User: The target is a SpoVG family protein from Clostridia.

Target sequence: MRVTKVDVTIPSSGYYLGYVSLVLDNAYTLNGVRITRRADGGLQVLYPHLAEREGKRRQIFAFKPMNPIAHKRIEQAVLSAYKEELRKAGSTSGF

Starting nanobody, numbered sequentially along the chain: QVQLVESGGGSVQAGGSLRLSCAASGYTFNFLFMAWFRQAPGKGDERVAVISVLLGVANYADSVKGRFTISQDNAKNTVYLQMNSLKPEDTALYYCASGRSARSRGSFVNWGQGTQVTVSS

Predicted structure:
């Protein structure tokens, strides 16, 4: 399974630092991937959840990698695209 | 929700140095860029320097490249502007801003009140 496209949106406000959509094998779109900041200041990739019953804290993932290789592949693609979007967002000349 | 407070301004002779500080407080988790702007009398704002908080990558206006350095201390939620080889044309109100993007002035949503820098010849 290959990540064939990554689309990143940096929101202007709110808890999440990024919203991400992926295309897998040029065939499937994965939406609802998000980026947050960990307590150590690094970045974390969050996978989409299905709605849970009201009042429950646990959530069921709509999609998540099942092994370390799949996890690393998606995480590397997402974070690489996110960091590139940050570089673009910071490179605009002054006002 | 986020407050920015500048300090370190003052008067200095041309060729001198100053270091400005911008201390952030409140919900600092929410922004990705910190920037220094300046405004001289009768002129519009100029973005002097910007840093990506996550990448540590800095960008500078051409007018200050090689003389000014932006840096950060994440433990104190503070960014600095080291200003060396100051010129009279650097005289301005210097203020910091924070935001989720640095693409335009409107991308900065938190603003400090500013600290005056005066460079005499």

Advisor: All structures and binding outcomes here are computed by a prediction model, not measured.

User: What does Y27F+F29D+R100T do to the nanobody?

Advisor: It ranks worse, so the starting design remains the running best. In that design, CDR1 residue Y27 grazes target Y15, F29 rests against target R37, and R100 in CDR3 hydrogen-bonds to the target's loop backbone at P11, G14 and Y16. The variant cannot be placed reliably. Threonine is probably too short to replace R100, but no substitution is isolated.

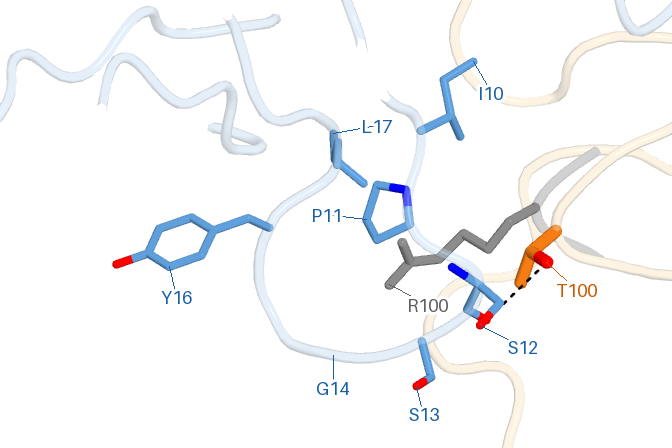
R100T beside the target loop around P11, G14 and Y16, with the old side chain gray, the new one orange and target residues blue. Each close-up shows one of several predicted models, with close polar atoms joined by dashes; some don't hold up in repeat predictions, and the text doesn't count them.

User: And F33T+L54Y+R103Y?

Advisor: This step is predicted to be harmful, and its binding position is uncertain. Binder F33 and L54 normally cover L86 on the target helix, while R103 forms a salt bridge with target E85. Reshaping a hydrophobic patch or removing a charge pair could each explain the result.

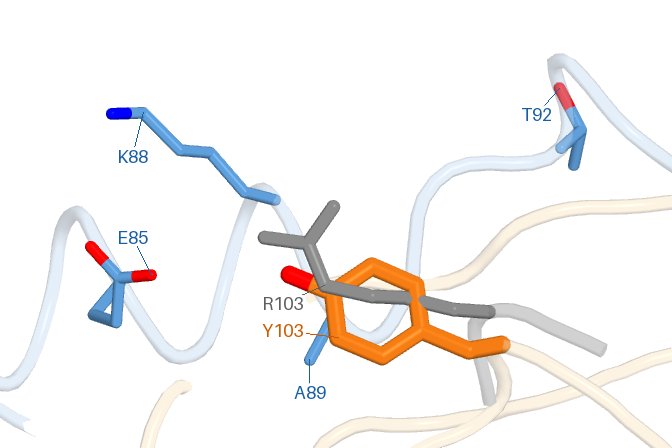
R103Y with target E85, K88 and A89.

User: What about V57T in CDR2?

Advisor: The modelled interface improves, and V57T joins the running best. Neither side chain has a lasting target contact, and binder R105 loses its contact with target F95, so the contacts do not explain the gain.

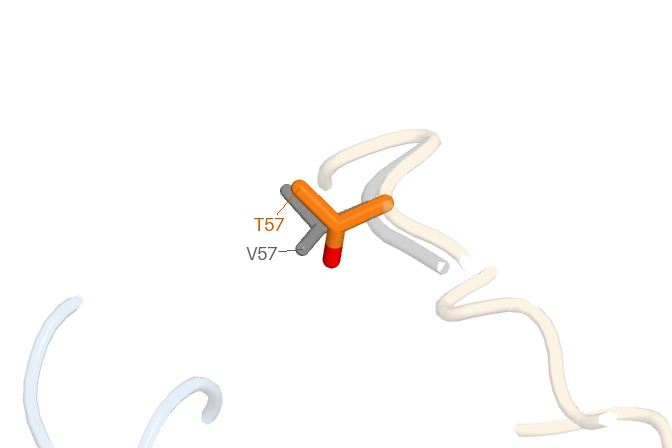
V57T, with no target residue near enough to be drawn.

User: How does F29D+N30S+F31I fare in CDR1?

Advisor: It ranks better, and all three substitutions are carried forward. F29 only leans on target R37 and F31 merely brushes it, whereas D29 keeps the contact and both D29 and I31 form backbone hydrogen bonds with R37. Position 30 stays peripheral, and framework R47 gains contact with target T92. Aspartate suits a positive neighbor and the loop may sit more closely, though the credit belongs to the set.

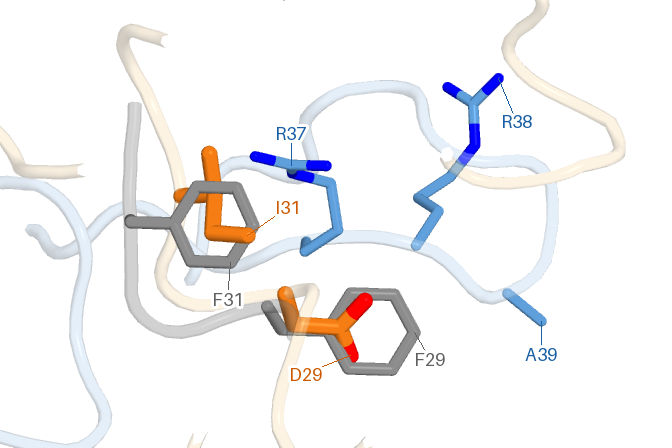
F29D and F31I near target R37, R38 and A39.

User: What follows from T28N+S30D+F33Y?

Advisor: It ranks far worse, with no dependable model of the complex. Binder T28 and S30 only skim target R37 and L17, while F33 lies over target L86, A89 and G90. An added hydroxyl may fit poorly on that nonpolar surface, but the other substitutions could also be responsible.

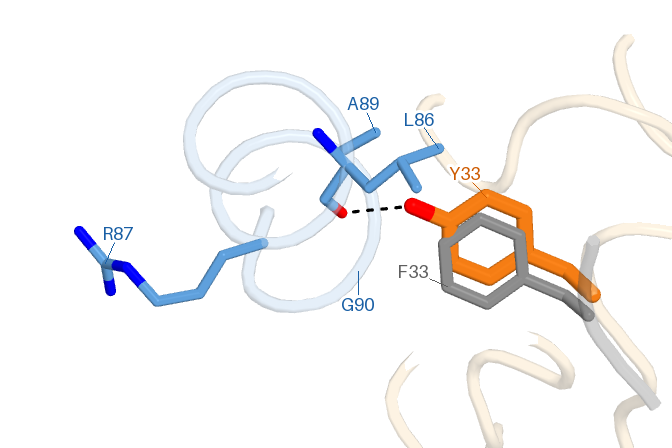
F33Y with target L86, R87, A89 and G90.

User: What does L55Q do in CDR2?

Advisor: The modelled interaction gets weaker. L55 nestles against K83, L86 and R87 on the target helix. Glutamine keeps the L86 contact and hydrogen-bonds to the K83 backbone, but lets go of R87, and binder R47 leaves target T92. The new bond apparently does not repay the lost nonpolar fit.

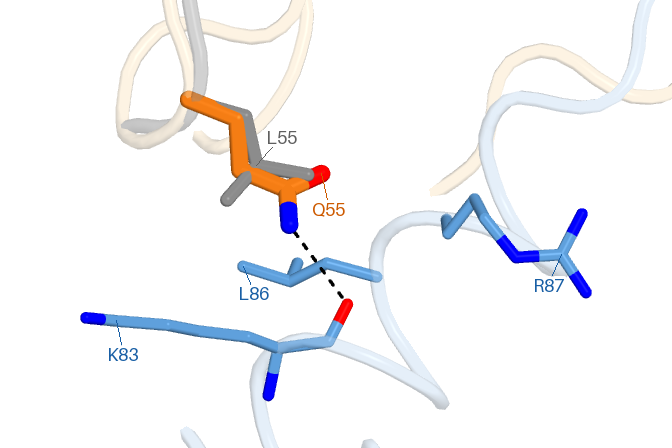
L55Q beside target K83, L86 and R87.

User: And L55D?

Advisor: This is predicted to be very harmful. Although target K83 and R87 are positive, aspartate makes no lasting contact with the target. Leucine probably uses their hydrocarbon stems, along with L86, as a greasy surface that a short, charged group cannot cover.

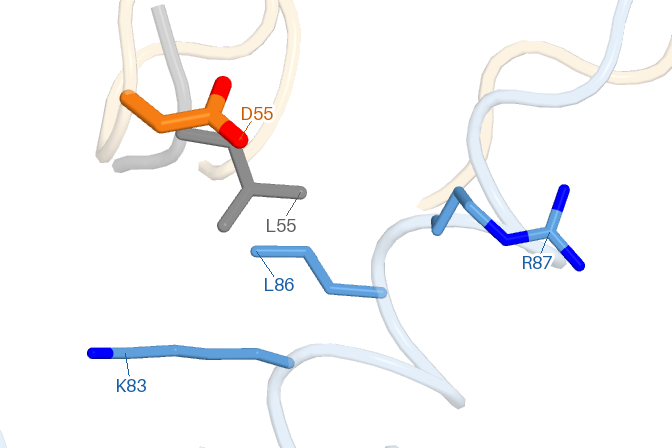
L55D beside target K83, L86 and R87.

User: What happens with L32S+L54V+R100S?

Advisor: The modelled interface deteriorates sharply, and the nanobody has no trustworthy placement. In the running best, L32 and L54 touch target L86, L54 also meets target L43, and R100 bonds to the target backbone at P11, S13, G14 and Y16. All three side chains shrink, plausibly loosening both regions, though their effects cannot be separated.

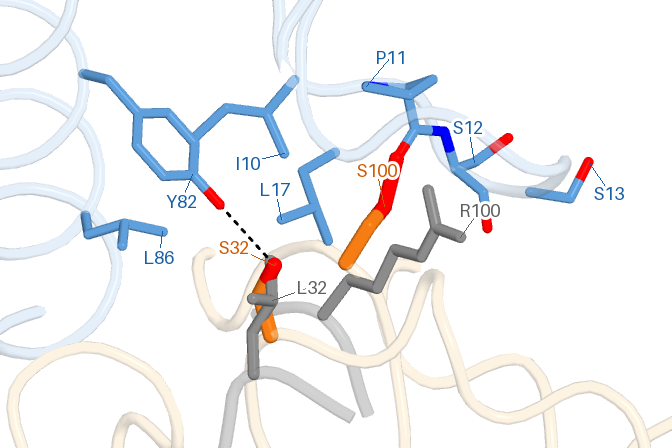
R100S and L32S with target P11, S12, S13, L17 and L86.

User: How about I31K?

Advisor: It is computed to be unfavorable. The backbone hydrogen bond from I31 to target R37 gives way to a glancing contact. Binder D29 also loses its hold on R37, and R100 its bond to target S13. A positive charge near R37 may unsettle CDR1, which would show how a side chain can affect bonds made by the backbone.

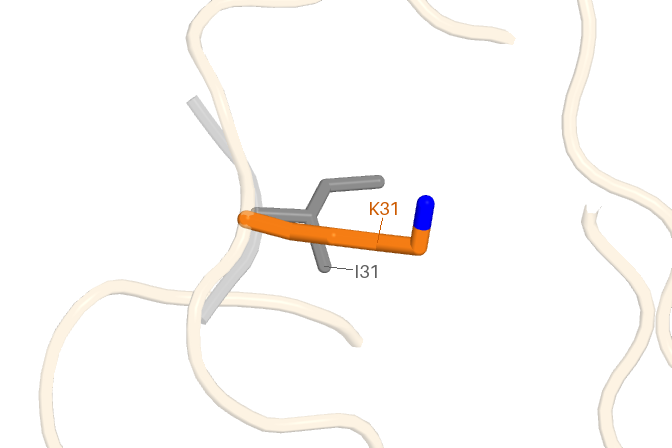
I31K, with no target residue near enough to be drawn.

User: What does R100N do by itself?

Advisor: The design ranks far worse and cannot be positioned with confidence. Arginine's long side chain ends in a group that can donate hydrogen bonds to several backbone carbonyls, which suits the target's P11 to Y16 loop. Asparagine likely lacks the reach. This isolates R100's importance and fits the earlier results with threonine and serine.

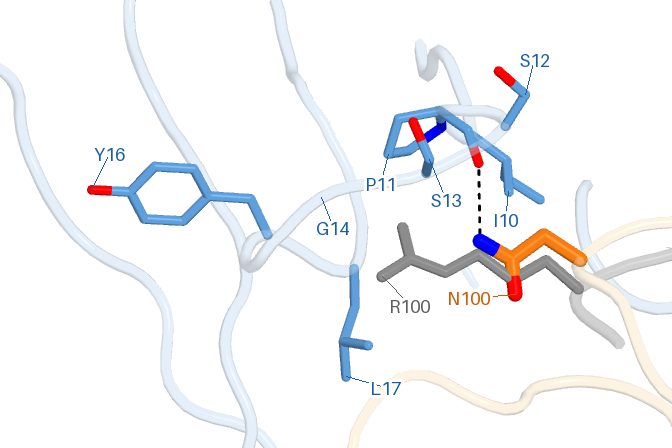
R100N with the target loop from I10 to G14, plus Y16 and L17.

User: And S101R, next door?

Advisor: The modelled interaction gets much weaker. S101 hydrogen-bonds to the backbone of target A89, whereas arginine bonds to that of target I10. Binder N59 gains a bond to target G90, and R47 loses target T92. The longer side chain may disturb how CDR3 sits on the helix, but the contacts hardly explain so large a drop.

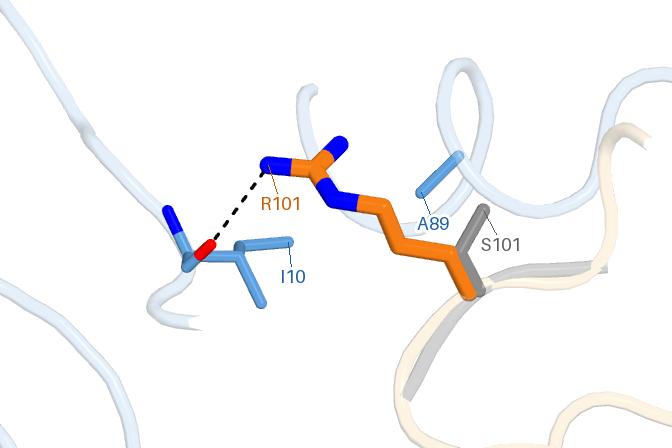
S101R with target I10 and A89.

User: What about L55I?

Advisor: It is computed to be strongly unfavorable, although isoleucine still touches target K83, L86 and R87. Elsewhere, binder R100 and S101 lose their bonds to target S13 and A89, while L32 gains contact with target L17 and N59 a bond to target G90. Branching nearer the backbone may shift the whole nanobody. Hydrophobicity alone seems insufficient here.

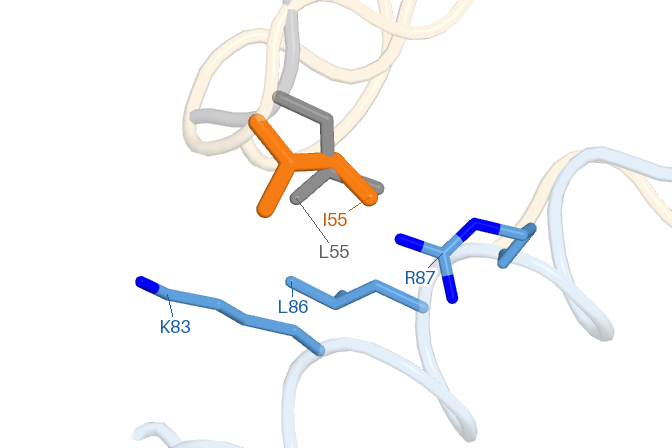
L55I beside target K83, L86 and R87.

User: And the same swap one position earlier, L54I?

Advisor: This one is predicted to be helpful, and it enters the running best. Like leucine, I54 sits against target L43 and L86, and binder N59 regains its hydrogen bond to the backbone of target G90. That bond also appears in poorer variants, so a subtly better fit between strand and helix may matter more.

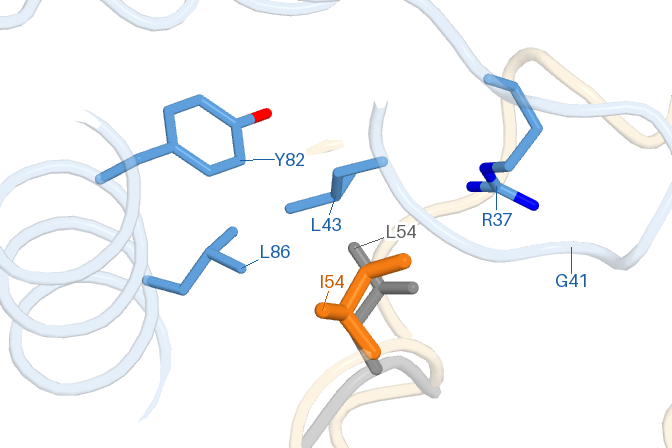
L54I with target R37, L43, Y82 and L86.

User: What does S104T change in CDR3?

Advisor: It is predicted to be harmless but no help, so S104 stays. Either residue only grazes target F95. Binder R103 gains a hydrogen bond to the backbone of target K88 while N59 loses its bond to target G90, and these may offset each other.

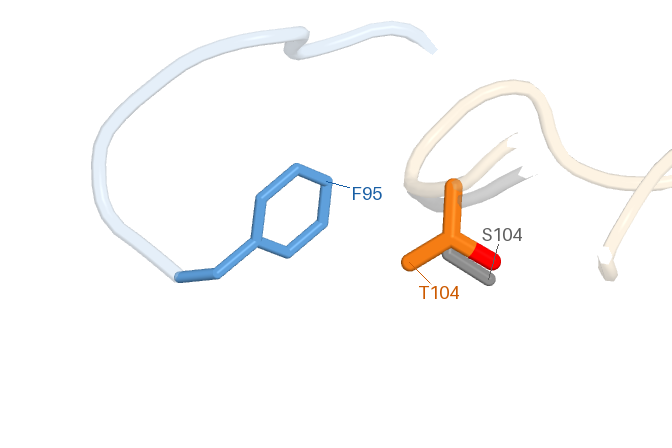
S104T near target F95.

User: How does A102L fare?

Advisor: It ranks far worse. Leucine keeps alanine's backbone hydrogen bond with target A89 and adds contact with A89 and G90. However, binder R103 loses its backbone bond with A89, and D29 and I31 lose theirs with target R37. Extra bulk at the helix end may tilt the nanobody away from its other anchors.

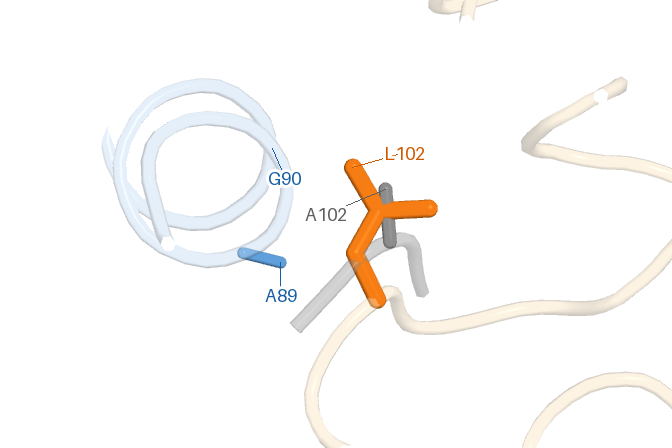
A102L with target A89 and G90.

User: What about Y27K+D29G+L32T?

Advisor: The modelled interface deteriorates. K27 loses tyrosine's faint contact with target G14 and Y15. G29 keeps the backbone bond to target R37 but no longer rests against it, and T32 touches target L17 instead of L86. Binder R100 also gains contact with L17 and loses its bond to target S13. Reduced cover of L86 and R37 is a plausible cause, though none is isolated.

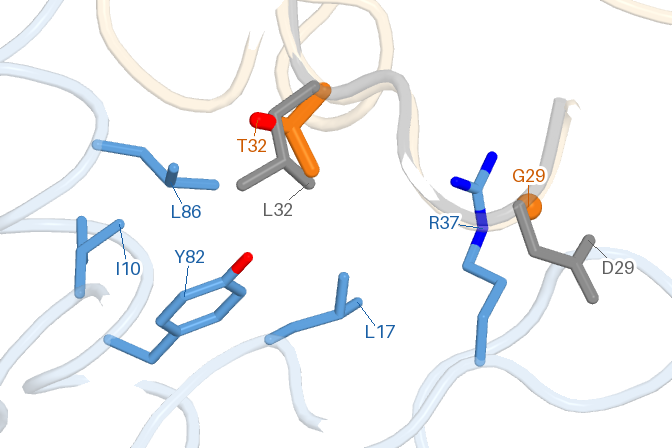
L32T and D29G with target L17, R37 and L86.

User: And D29W+S30I+S101W?

Advisor: Together they are computed to be unfavorable. W29 lies against target Y15 and R37 but lacks D29's backbone bond, and I30 remains marginal. W101 presses on target I10 and A89, where serine now only brushes A89, and binder V50 reaches target F95. Meanwhile, binder N59, R100 and R103 lose bonds to target G90, S13 and A89, respectively. The added bulk seems to cost more than it brings.

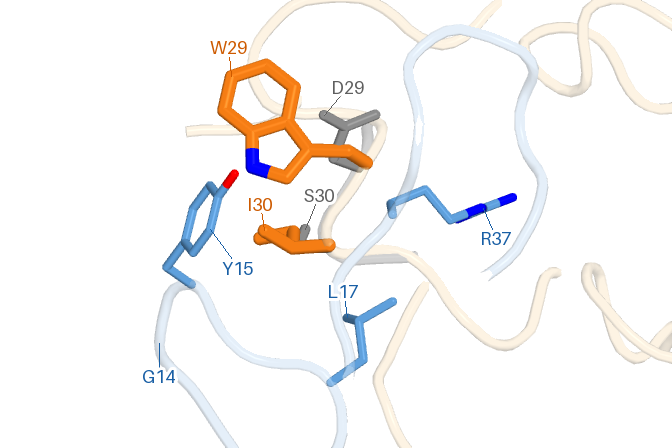
D29W and S30I with target G14, Y15, L17 and R37.

User: What does I54M do?

Advisor: The modelled interaction gets weaker, so I54 stays. Methionine keeps the contacts with target L43 and L86 and extends to R37 and G42. Touching more residues need not mean fitting better, and the flexible chain may fill this space less snugly.

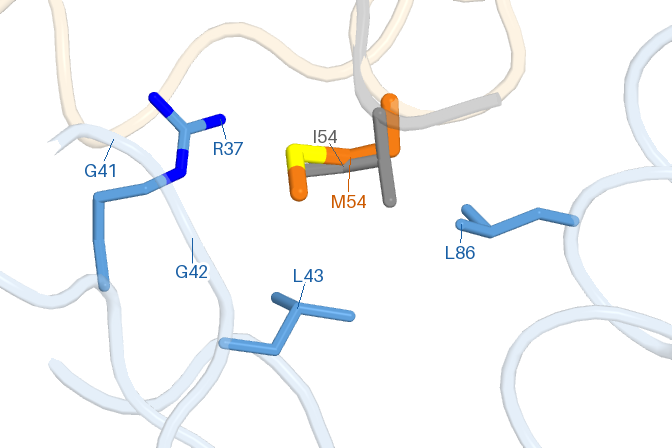
I54M with target R37, G42, L43 and L86.

User: Which design comes out best overall?

Advisor: The one carrying F29D+N30S+F31I+L54I+V57T. It ranks far better than the start, and its interface is predicted with confidence.

Final nanobody: QVQLVESGGGSVQAGGSLRLSCAASGYTDSILFMAWFRQAPGKGDERVAVISVILGTANYADSVKGRFTISQDNAKNTVYLQMNSLKPEDTALYYCASGRSARSRGSFVNWGQGTQVTVSS

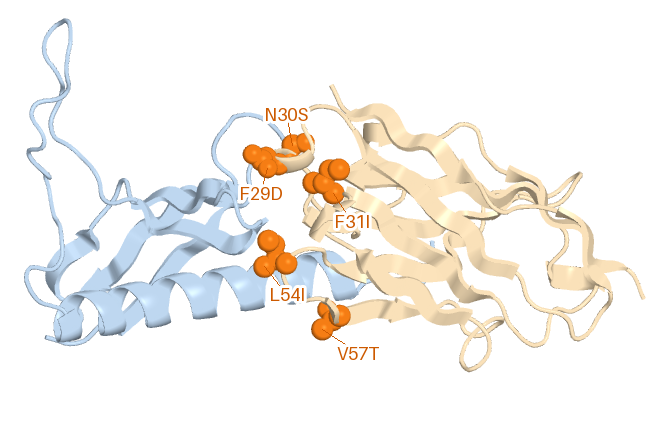
The final complex, with the target pale blue, the binder pale orange and side chains that differ from the start as orange spheres.

User: What does this target want from a binder?

Advisor: The predictions favor nonpolar cover around target L86, supplied by binder L32, F33, I54 and L55. Shape matters: isoleucine is preferred to leucine or methionine at 54, and leucine to isoleucine, glutamine or aspartate at 55. The evidence for L32 and F33 is less direct, because they change only alongside other residues.

Around that patch, the predictions favor hydrogen bonds, many involving the backbone. Binder R100 grips the target's P11 to Y16 loop, D29 and I31 hold target R37, and A102 and R103 meet target A89. R103 also pairs with target E85, and N59 bonds to target G90. T57 is preferred without an evident contact.

They disfavor shortening R100, placing lysine at 31, and enlarging the small residues at 101 and 102. Added contacts tend to rank worse when existing hydrogen bonds are lost along the way.